User: An exposed tryptophan, with acidic residues nearby, marks this site on a kringle domain of human plasminogen.

The target is: ECMHCSGENYDGKISKTMSGLECQAWDSQSPHAHGYIPSKFPNKNLKKNYCRNPDRELRPWCFTTDPNKRWELCDIPRC

The starting nanobody is: EVQLLESGGGEVQPGGSLRLSCAASGFTSSGLLMSWYRQAPGKQREWVSTILSDGSTSYAESVKGRFTISRDNAKNTLYLQMSSLRAEDTAVYYCAALPAFLGEASRLDYWGQGTLVTVKP

Co-folded model of the target and the binder:
């Protein structure tokens, strides 16, 4: 459950953000509609609600299940 | 500048129908993800429906079979056809849009000001 560099290849199962919010599933549009569709980006491993870095952000992130917080970075330990 | 303007709200009897429109300007609609949300007084905003750039649609369980999302890319306009309306559908309805590209902009969304739908008890 650790990452190299900015976590571009992170493939772990952490599903909570830095503030402890549960991640929204990538194949869901609720509560936040978004364009990160797993079938359109199969090489980005947008699986379940796991933290991922599909777009060269500084760390893995996710859309959150809080309607008032669209997305947030995840606290993934470095190797 | 990005603008989304909703219209078509109003009062309707239970079982009635309304069609909401959302005119988009300030960016190209081609490749956009567009969606409808709603917020009833005193409640959190909830997602209603999304239409992807390839035309595929998805709906919240509470509106499946009653609401239809569509869009006209030539007019840069999103629609929500609502039917079999119930009192619990009373809310301010918001249009939202996302640019087509992966990246920081694709994590953000743009919102309209909302249009009120009231279903009389």
């Amino acid at each position: 459950e650790c990452m190299h560099c900015s976590g571009e290849n992170y493939d772990g199962k952490i599903s909570k953000t830095m503030s402890g919010l549960e991640c929204q599933a990538w194949d869901s549009q609720s509560p936040h509609a978004h364009g990160y569709i797993p079938s359109k980006f199969p090489n980005k491993n947008l699986k379940k609600n796991y933290c991922r870095n599909p777009d060269r952000e500084l760390r893995p992130w996710c859309f959150t299940t809080d309607p008032n917080k669209r997305w947030e970075l995840c606290d993934i330990p470095r190797c | 500048e990005v603008q989304l303007l909703e219209s078509g709200g109003g009062e309707v009897q239970p079982g009635g129908s309304l069609r909401l429109s959302c005119a988009a300007s300030g960016f190209t609609s081609s490749g956009l993800l567009m969606s409808w949300y709603r917020q009833a007084p005193g409640k959190q905003r909830e997602w209603v429906s999304t239409i992807l750039s390839d035309g595929s649609t998805s709906y919240a369980e509470s509106v499946k079979g009653r609401f239809t999302i569509s869009r006209d890319n030539a007019k840069n306009t999103l629609y929500l056809q609502m039917s079999s309306l119930r009192a619990e559908d009373t809310a301010v309805y918001y249009c939202a849009a996302l640019p087509a590209f992966l990246g920081e902009a694709s994590r953000l969304d743009y919102w309209g000001q909302g249009t009120l739908v009231t279903v009389k008890p």

How do they meet?

Expert: Binder Arg107, in the CDR3 loop, lies against that tryptophan, target Trp71, and forms salt bridges with target Asp55 and Glu57. The nanobody's framework meets target loops around Gln29, Ala33 and Pro67. Numbering is sequential along each chain. Every structure and outcome here is computed from a model of the interface, not measured.

User: What does Ser106Val do to the binder?

Expert: Predicted binding is about unchanged, so the starting design remains the current lead. Binder Ser106 rests against target Tyr36, but the valine version cannot be placed reliably, leaving its contacts unknown.

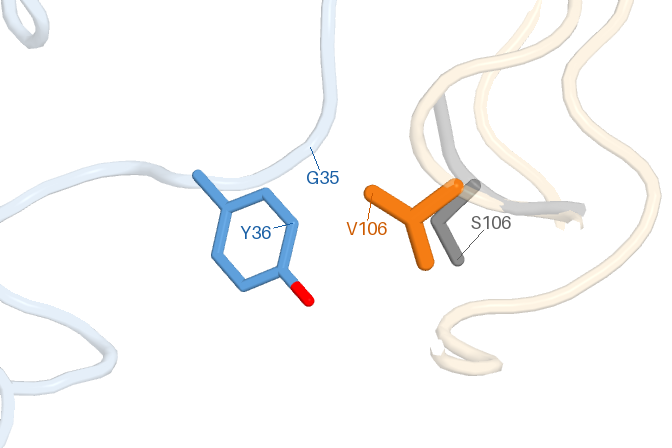
Ser106Val near target Gly35 and Tyr36, with the old side chain gray, the new one orange and target residues blue. In every panel, a dashed line is a polar contact in that particular model; only those that persist from model to model count as bonds in the text.

User: And Leu102Ile/Leu108Pro?

Expert: Predicted binding stays much the same, and neither substitution is kept. The binder shifts, moving its residue 102 from target Tyr36 and Phe41 into the pocket lined by Trp61, Phe63 and Trp71. Binder residue 108 loses a faint contact with target Arg70.

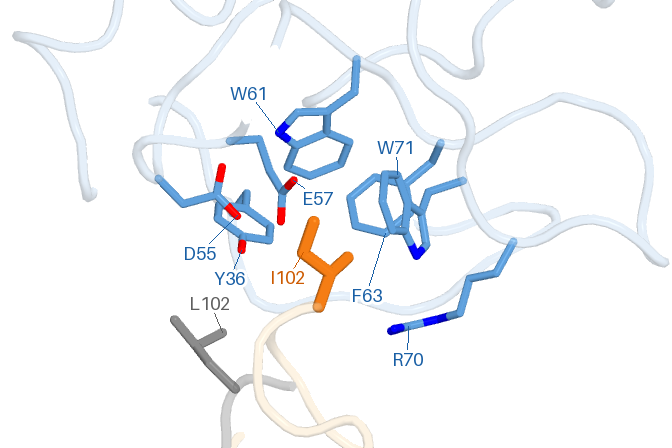
Leu102Ile near target Trp61, Phe63 and Trp71, with the old binder overlaid on the new pose.

User: What about Arg107Glu/Leu108Pro?

Expert: This pair is predicted to impair binding and is dropped. No reliable pose emerges, but glutamate cannot reproduce the arginine's salt bridges and would plausibly be repelled by target Asp55 and Glu57.

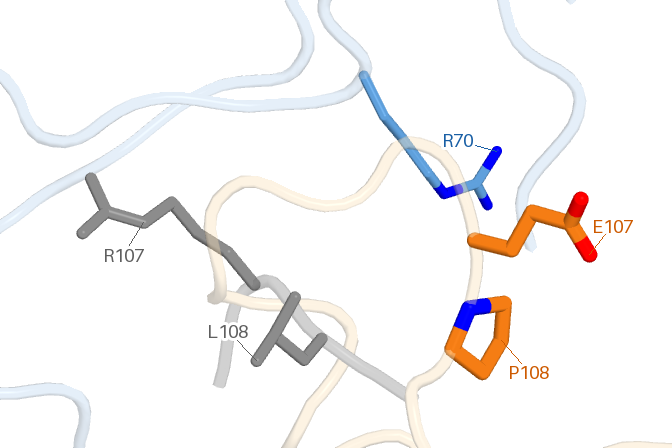
Arg107Glu/Leu108Pro near target Arg70, with the old binder overlaid on the new pose.

User: How does Leu33His/Asp54Tyr fare?

Expert: Predicted binding is reduced, so the current lead stands. Binder Leu33 sits against target His34, while binder Asp54 grazes target Lys40. The new structure is too uncertain to explain the loss.

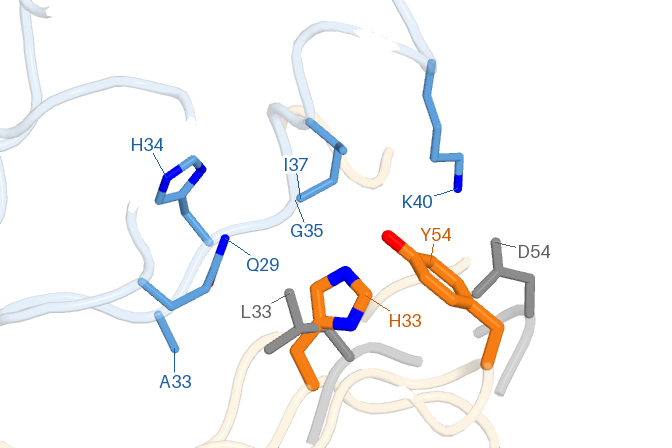
Leu33His/Asp54Tyr near target His34, Ile37 and Lys40.

User: And Gly103Ser alone?

Expert: It leaves predicted binding essentially level and is not adopted. Either binder residue hydrogen-bonds to target Tyr36 through its backbone, which may be why a small side chain matters little.

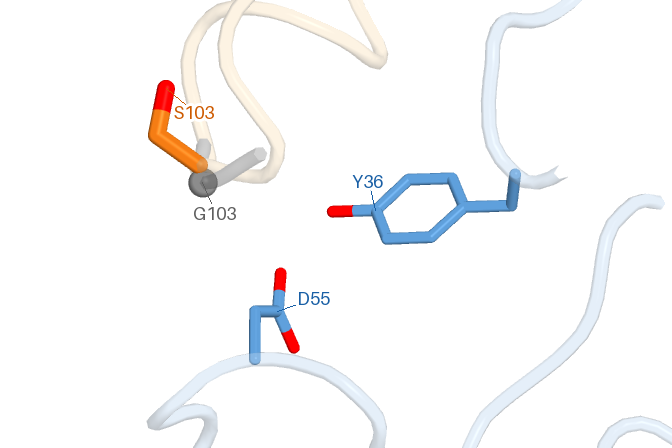
Gly103Ser beside target Tyr36 and Asp55.

User: What comes of Ser53Asp/Gly103Arg/Leu108Ala?

Expert: This design is predicted to boost binding and becomes the current lead. Binder residue 103 trades its bond to target Tyr36 for hydrogen bonds to the backbone of target Asp55 and Arg56. The pose shifts, letting binder Ser56 bond to target Lys40. Neither Asp53 nor Ala108 touches the target steadily, and no single substitution can take the credit.

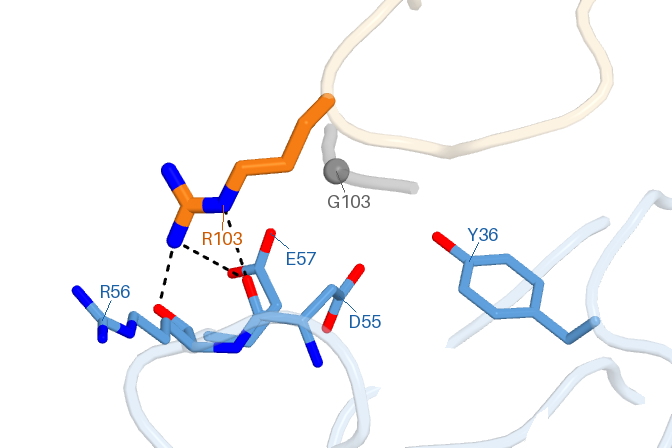
Gly103Arg beside target Tyr36, Asp55, Arg56 and Glu57.

User: From there, what does Ala100His/Leu102Met do?

Expert: Predicted binding is sharply reduced, and both are discarded. In the current lead, binder Ala100 bonds backbone to backbone with target Gly35, and binder Leu102 nestles among target Trp61, Phe63 and Trp71. Bulkier or longer side chains might spoil that fit, though there is no dependable pose to show it.

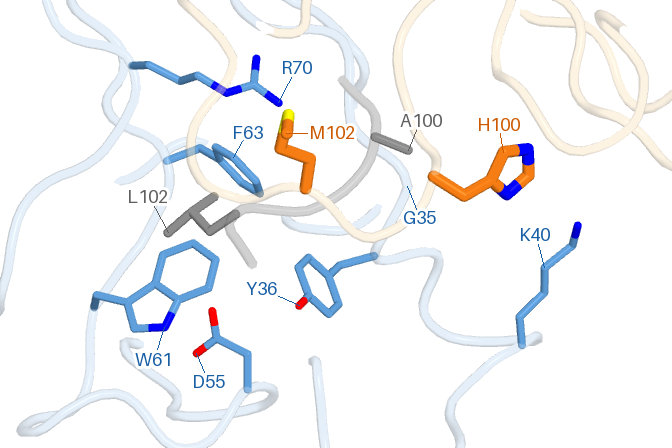
Ala100His/Leu102Met near target Gly35, Trp61 and Phe63.

User: And Leu98Tyr/Arg103Gly/Ala105Val?

Expert: These are predicted to diminish binding slightly, so the current lead holds. Binder Tyr98 reaches target Ala33 and Arg70, but Gly103 loses the arginine's hydrogen bonds and Val105 finds no steady partner. As the binder shifts, its Asp54 also loses a salt bridge to target Lys40.

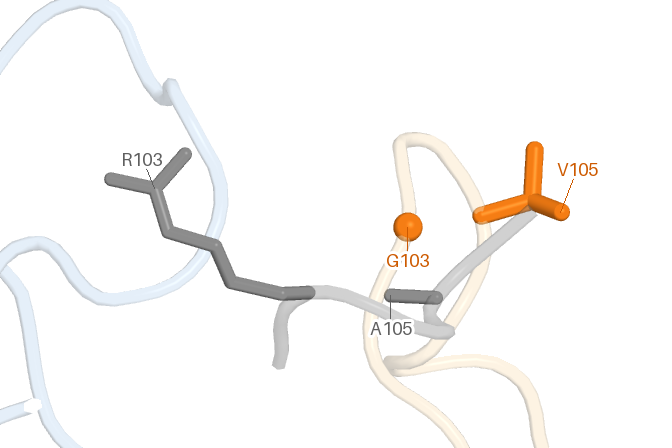
Arg103Gly/Ala105Val, with the old binder overlaid on the new pose.

User: What about just Leu98Tyr/Ala105Val?

Expert: Predicted binding is reduced, and the pair is set aside. Binder Tyr98 bonds to the backbone of target Ala33, and binder Val105 meets target Arg70, but binder Pro99 loses its backbone bond to that arginine. The previous design differs only by having Gly103 and suffers less, suggesting that binder Arg103 is dispensable.

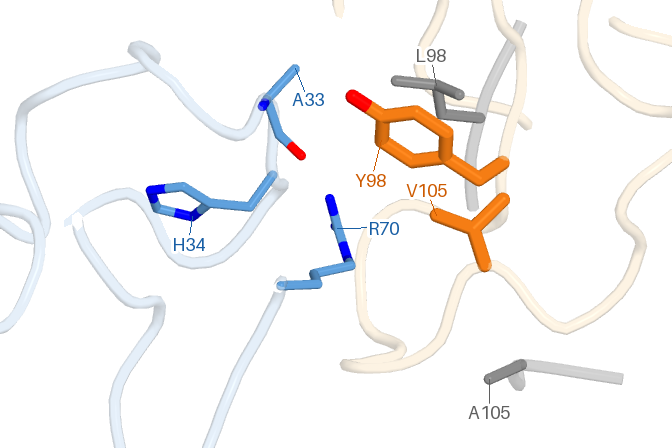
Leu98Tyr/Ala105Val near target Ala33, His34 and Arg70.

User: How does Arg103Gly/Glu104Ser compare?

Expert: Predicted binding is improved, making this the current lead, with Asp53 and Ala108 retained. The pose shifts back toward the starting arrangement, and binder Gly103 again bonds to target Tyr36. In the starting design, binder Glu104 sits near the similarly charged target Glu57, so neutral serine may relieve repulsion, although its effect is not isolated.

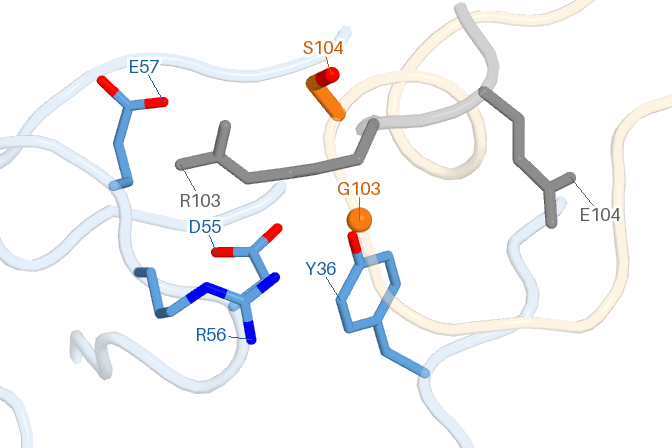
Arg103Gly/Glu104Ser beside target Tyr36, Asp55 and Glu57.

User: What happens with Thr50Gln/Asp54Glu/Leu98Tyr?

Expert: The combination is predicted to impair binding severely and is dropped. Binder residue 50 loses its hydrogen bond to target Gln29, and binder residue 54 its light contact with target Lys40. Binder Tyr98 bonds to target Gln29 and His34, but binder Trp47 and Leu33 lose their packing there, so the larger ring may crowd out its neighbours.

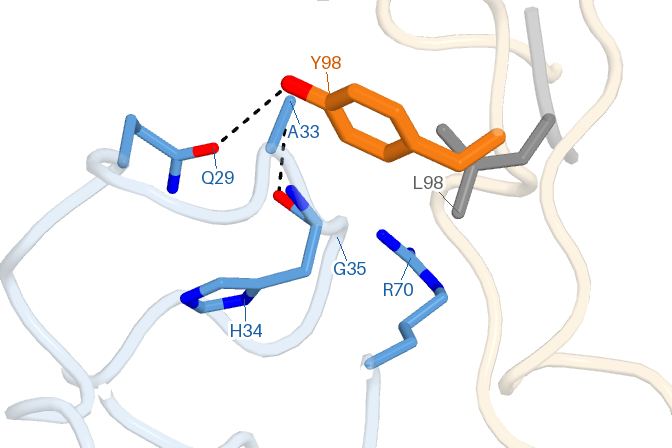
Leu98Tyr near target Gln29, Ala33, His34 and Gly35.

User: And Leu33Val/Ser106Met/Arg107Leu?

Expert: Predicted binding is reduced, so none carries forward. Binder Val33 still reaches target His34, but Met106 and Leu107 have no stable hold on the target in the shifted pose. Losing the arginine's salt bridges and aromatic packing is a likely cause.

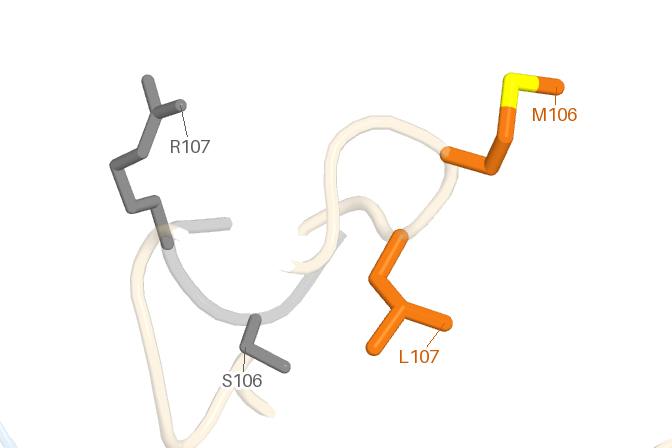
Ser106Met/Arg107Leu, with the old binder overlaid on the new pose.

User: What about Asp53Trp/Leu98Tyr/Asp109Tyr?

Expert: This design is predicted to diminish binding and is not kept. The new rings all find target surface: Trp53 at target Gly35 and Phe41, and both tyrosines at target Arg70. However, binder Asp53 and Asp109 give up salt bridges to target Lys40 and Arg70 respectively, and the added packing apparently cannot compensate.

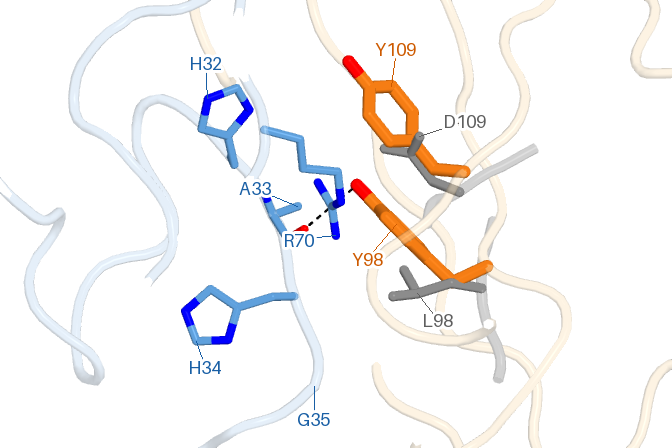
Leu98Tyr/Asp109Tyr near target Ala33, His34 and Arg70.

User: What does Leu33Asn/Asp54Tyr do?

Expert: Predicted binding is greatly reduced, leaving the current lead in place. Polar asparagine may replace leucine poorly against target His34, but the binder cannot be positioned with confidence. Asp54Tyr, shared with the earlier Leu33His design, could equally be responsible.

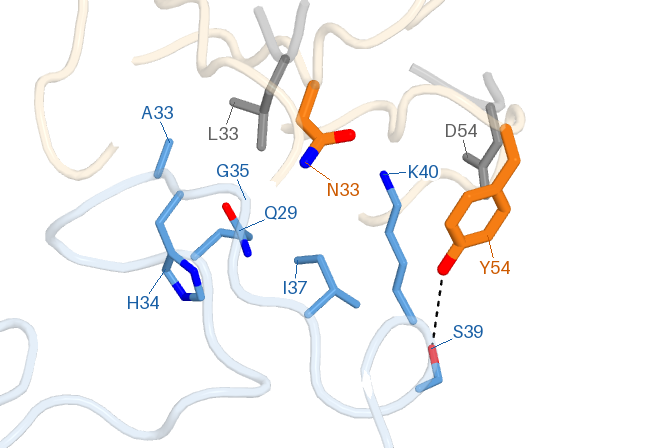
Leu33Asn/Asp54Tyr near target His34, Ile37 and Lys40.

User: And Leu52Tyr/Ser58Asn/Arg107Lys?

Expert: Together they are predicted to diminish binding steeply, and all are discarded. Binder Tyr52 gains hydrogen bonds to target Gln29 and His34, while binder Asn58, like serine, only brushes target Gln29. The pose shifts and Lys107 makes no lasting target contact. Lysine keeps the charge but lacks arginine's flat guanidinium group, which may suit the target's tryptophans better.

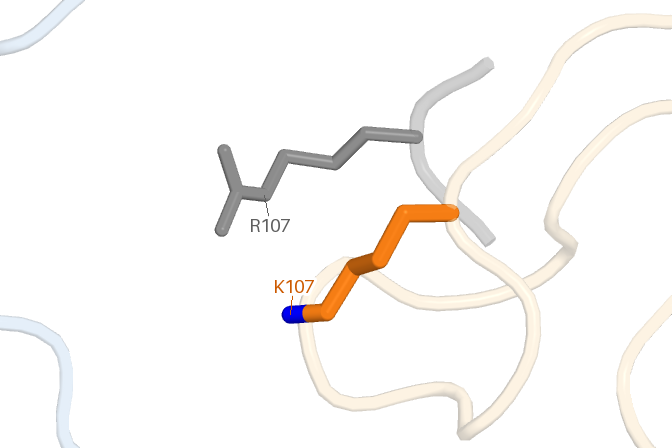
Arg107Lys, with the old binder overlaid on the new pose.

User: How about Leu52Phe alone?

Expert: It is predicted to improve binding slightly and joins the current lead. In CDR2, leucine only skims target Ile37 and Lys40, whereas phenylalanine settles against target Gln29 and Ile37. The broader ring seems to fill spare room without disturbing other contacts.

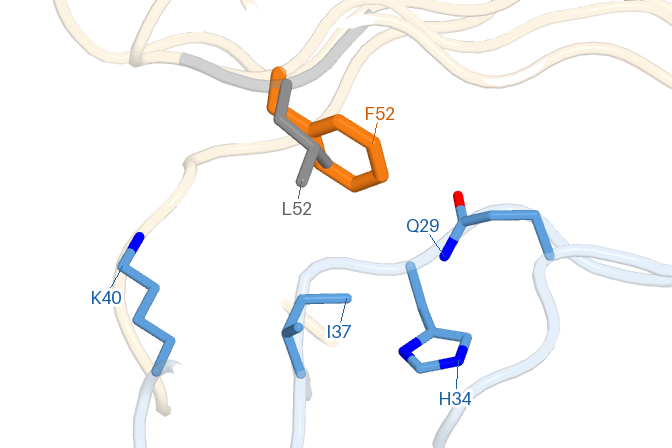
Leu52Phe beside target Gln29, His34, Ile37 and Lys40.

User: What comes of Ser29Ile/Ser58Asn/Arg107Lys?

Expert: Predicted binding is heavily reduced, so the current lead stays. Binder residue 29 has no steady target contact in either form, and binder residue 58 remains marginal. The pose moves and Lys107 again loses the arginine's contacts, making it the likeliest cause, though Ser58Asn accompanies it both times.

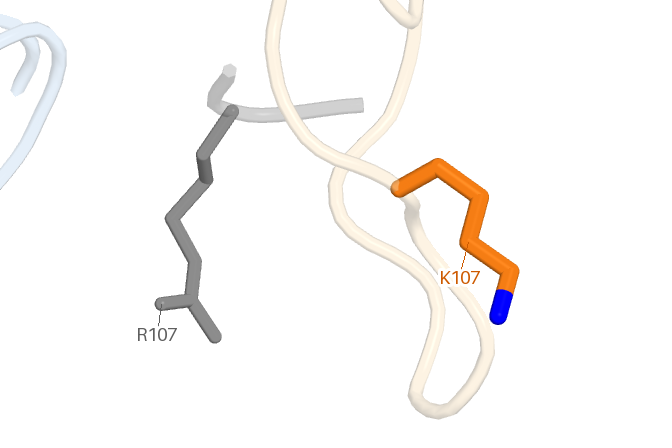
Arg107Lys, with the old binder superimposed on the new pose.

User: Which design is best overall?

Expert: It carries Leu52Phe/Ser53Asp/Glu104Ser/Leu108Ala. Predicted binding is greatly improved over the start, with moderate confidence in the modelled interface.

Its sequence is: EVQLLESGGGEVQPGGSLRLSCAASGFTSSGLLMSWYRQAPGKQREWVSTIFDDGSTSYAESVKGRFTISRDNAKNTLYLQMSSLRAEDTAVYYCAALPAFLGSASRADYWGQGTLVTVKP

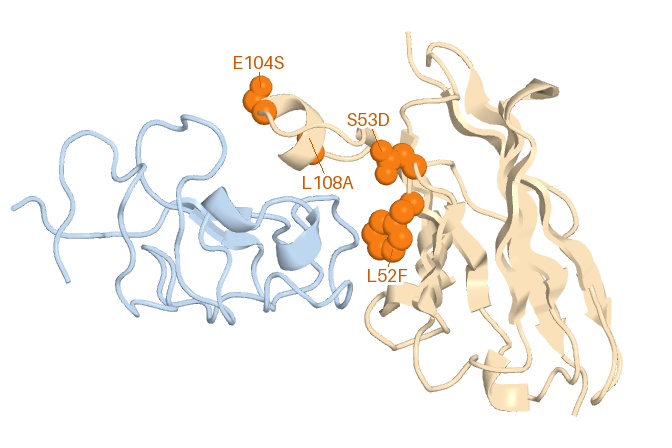
The whole final complex, with the target pale blue, the binder pale orange and side chains that differ from the start as orange spheres.

User: So what does this target want from a binder?

Expert: The predictions favor arginine at binder position 107, pairing with target Asp55 and Glu57 while lying against target Tyr36, Trp61 and Trp71. Around it, they favor hydrophobic Leu102, small Gly103 and Ser106, all meeting target Tyr36, and probably an uncharged residue at 104. Binder aspartates at 53 and 109 complement target Lys40 and Arg70. Binder Leu33 covers target His34, and binder Phe52 adds a little against target Gln29 and Ile37. The framework holds the target's loops through Tyr37, Gln44, Arg45, Trp47 and Thr50.

On the binder, the predictions discourage replacing Arg107, even with lysine, putting tyrosine at 98, making 33 polar, enlarging Ala100, or exchanging the aspartates at 53, 54 and 109 for aromatic rings. These cautions are inferences, since each comes from designs that change several residues together.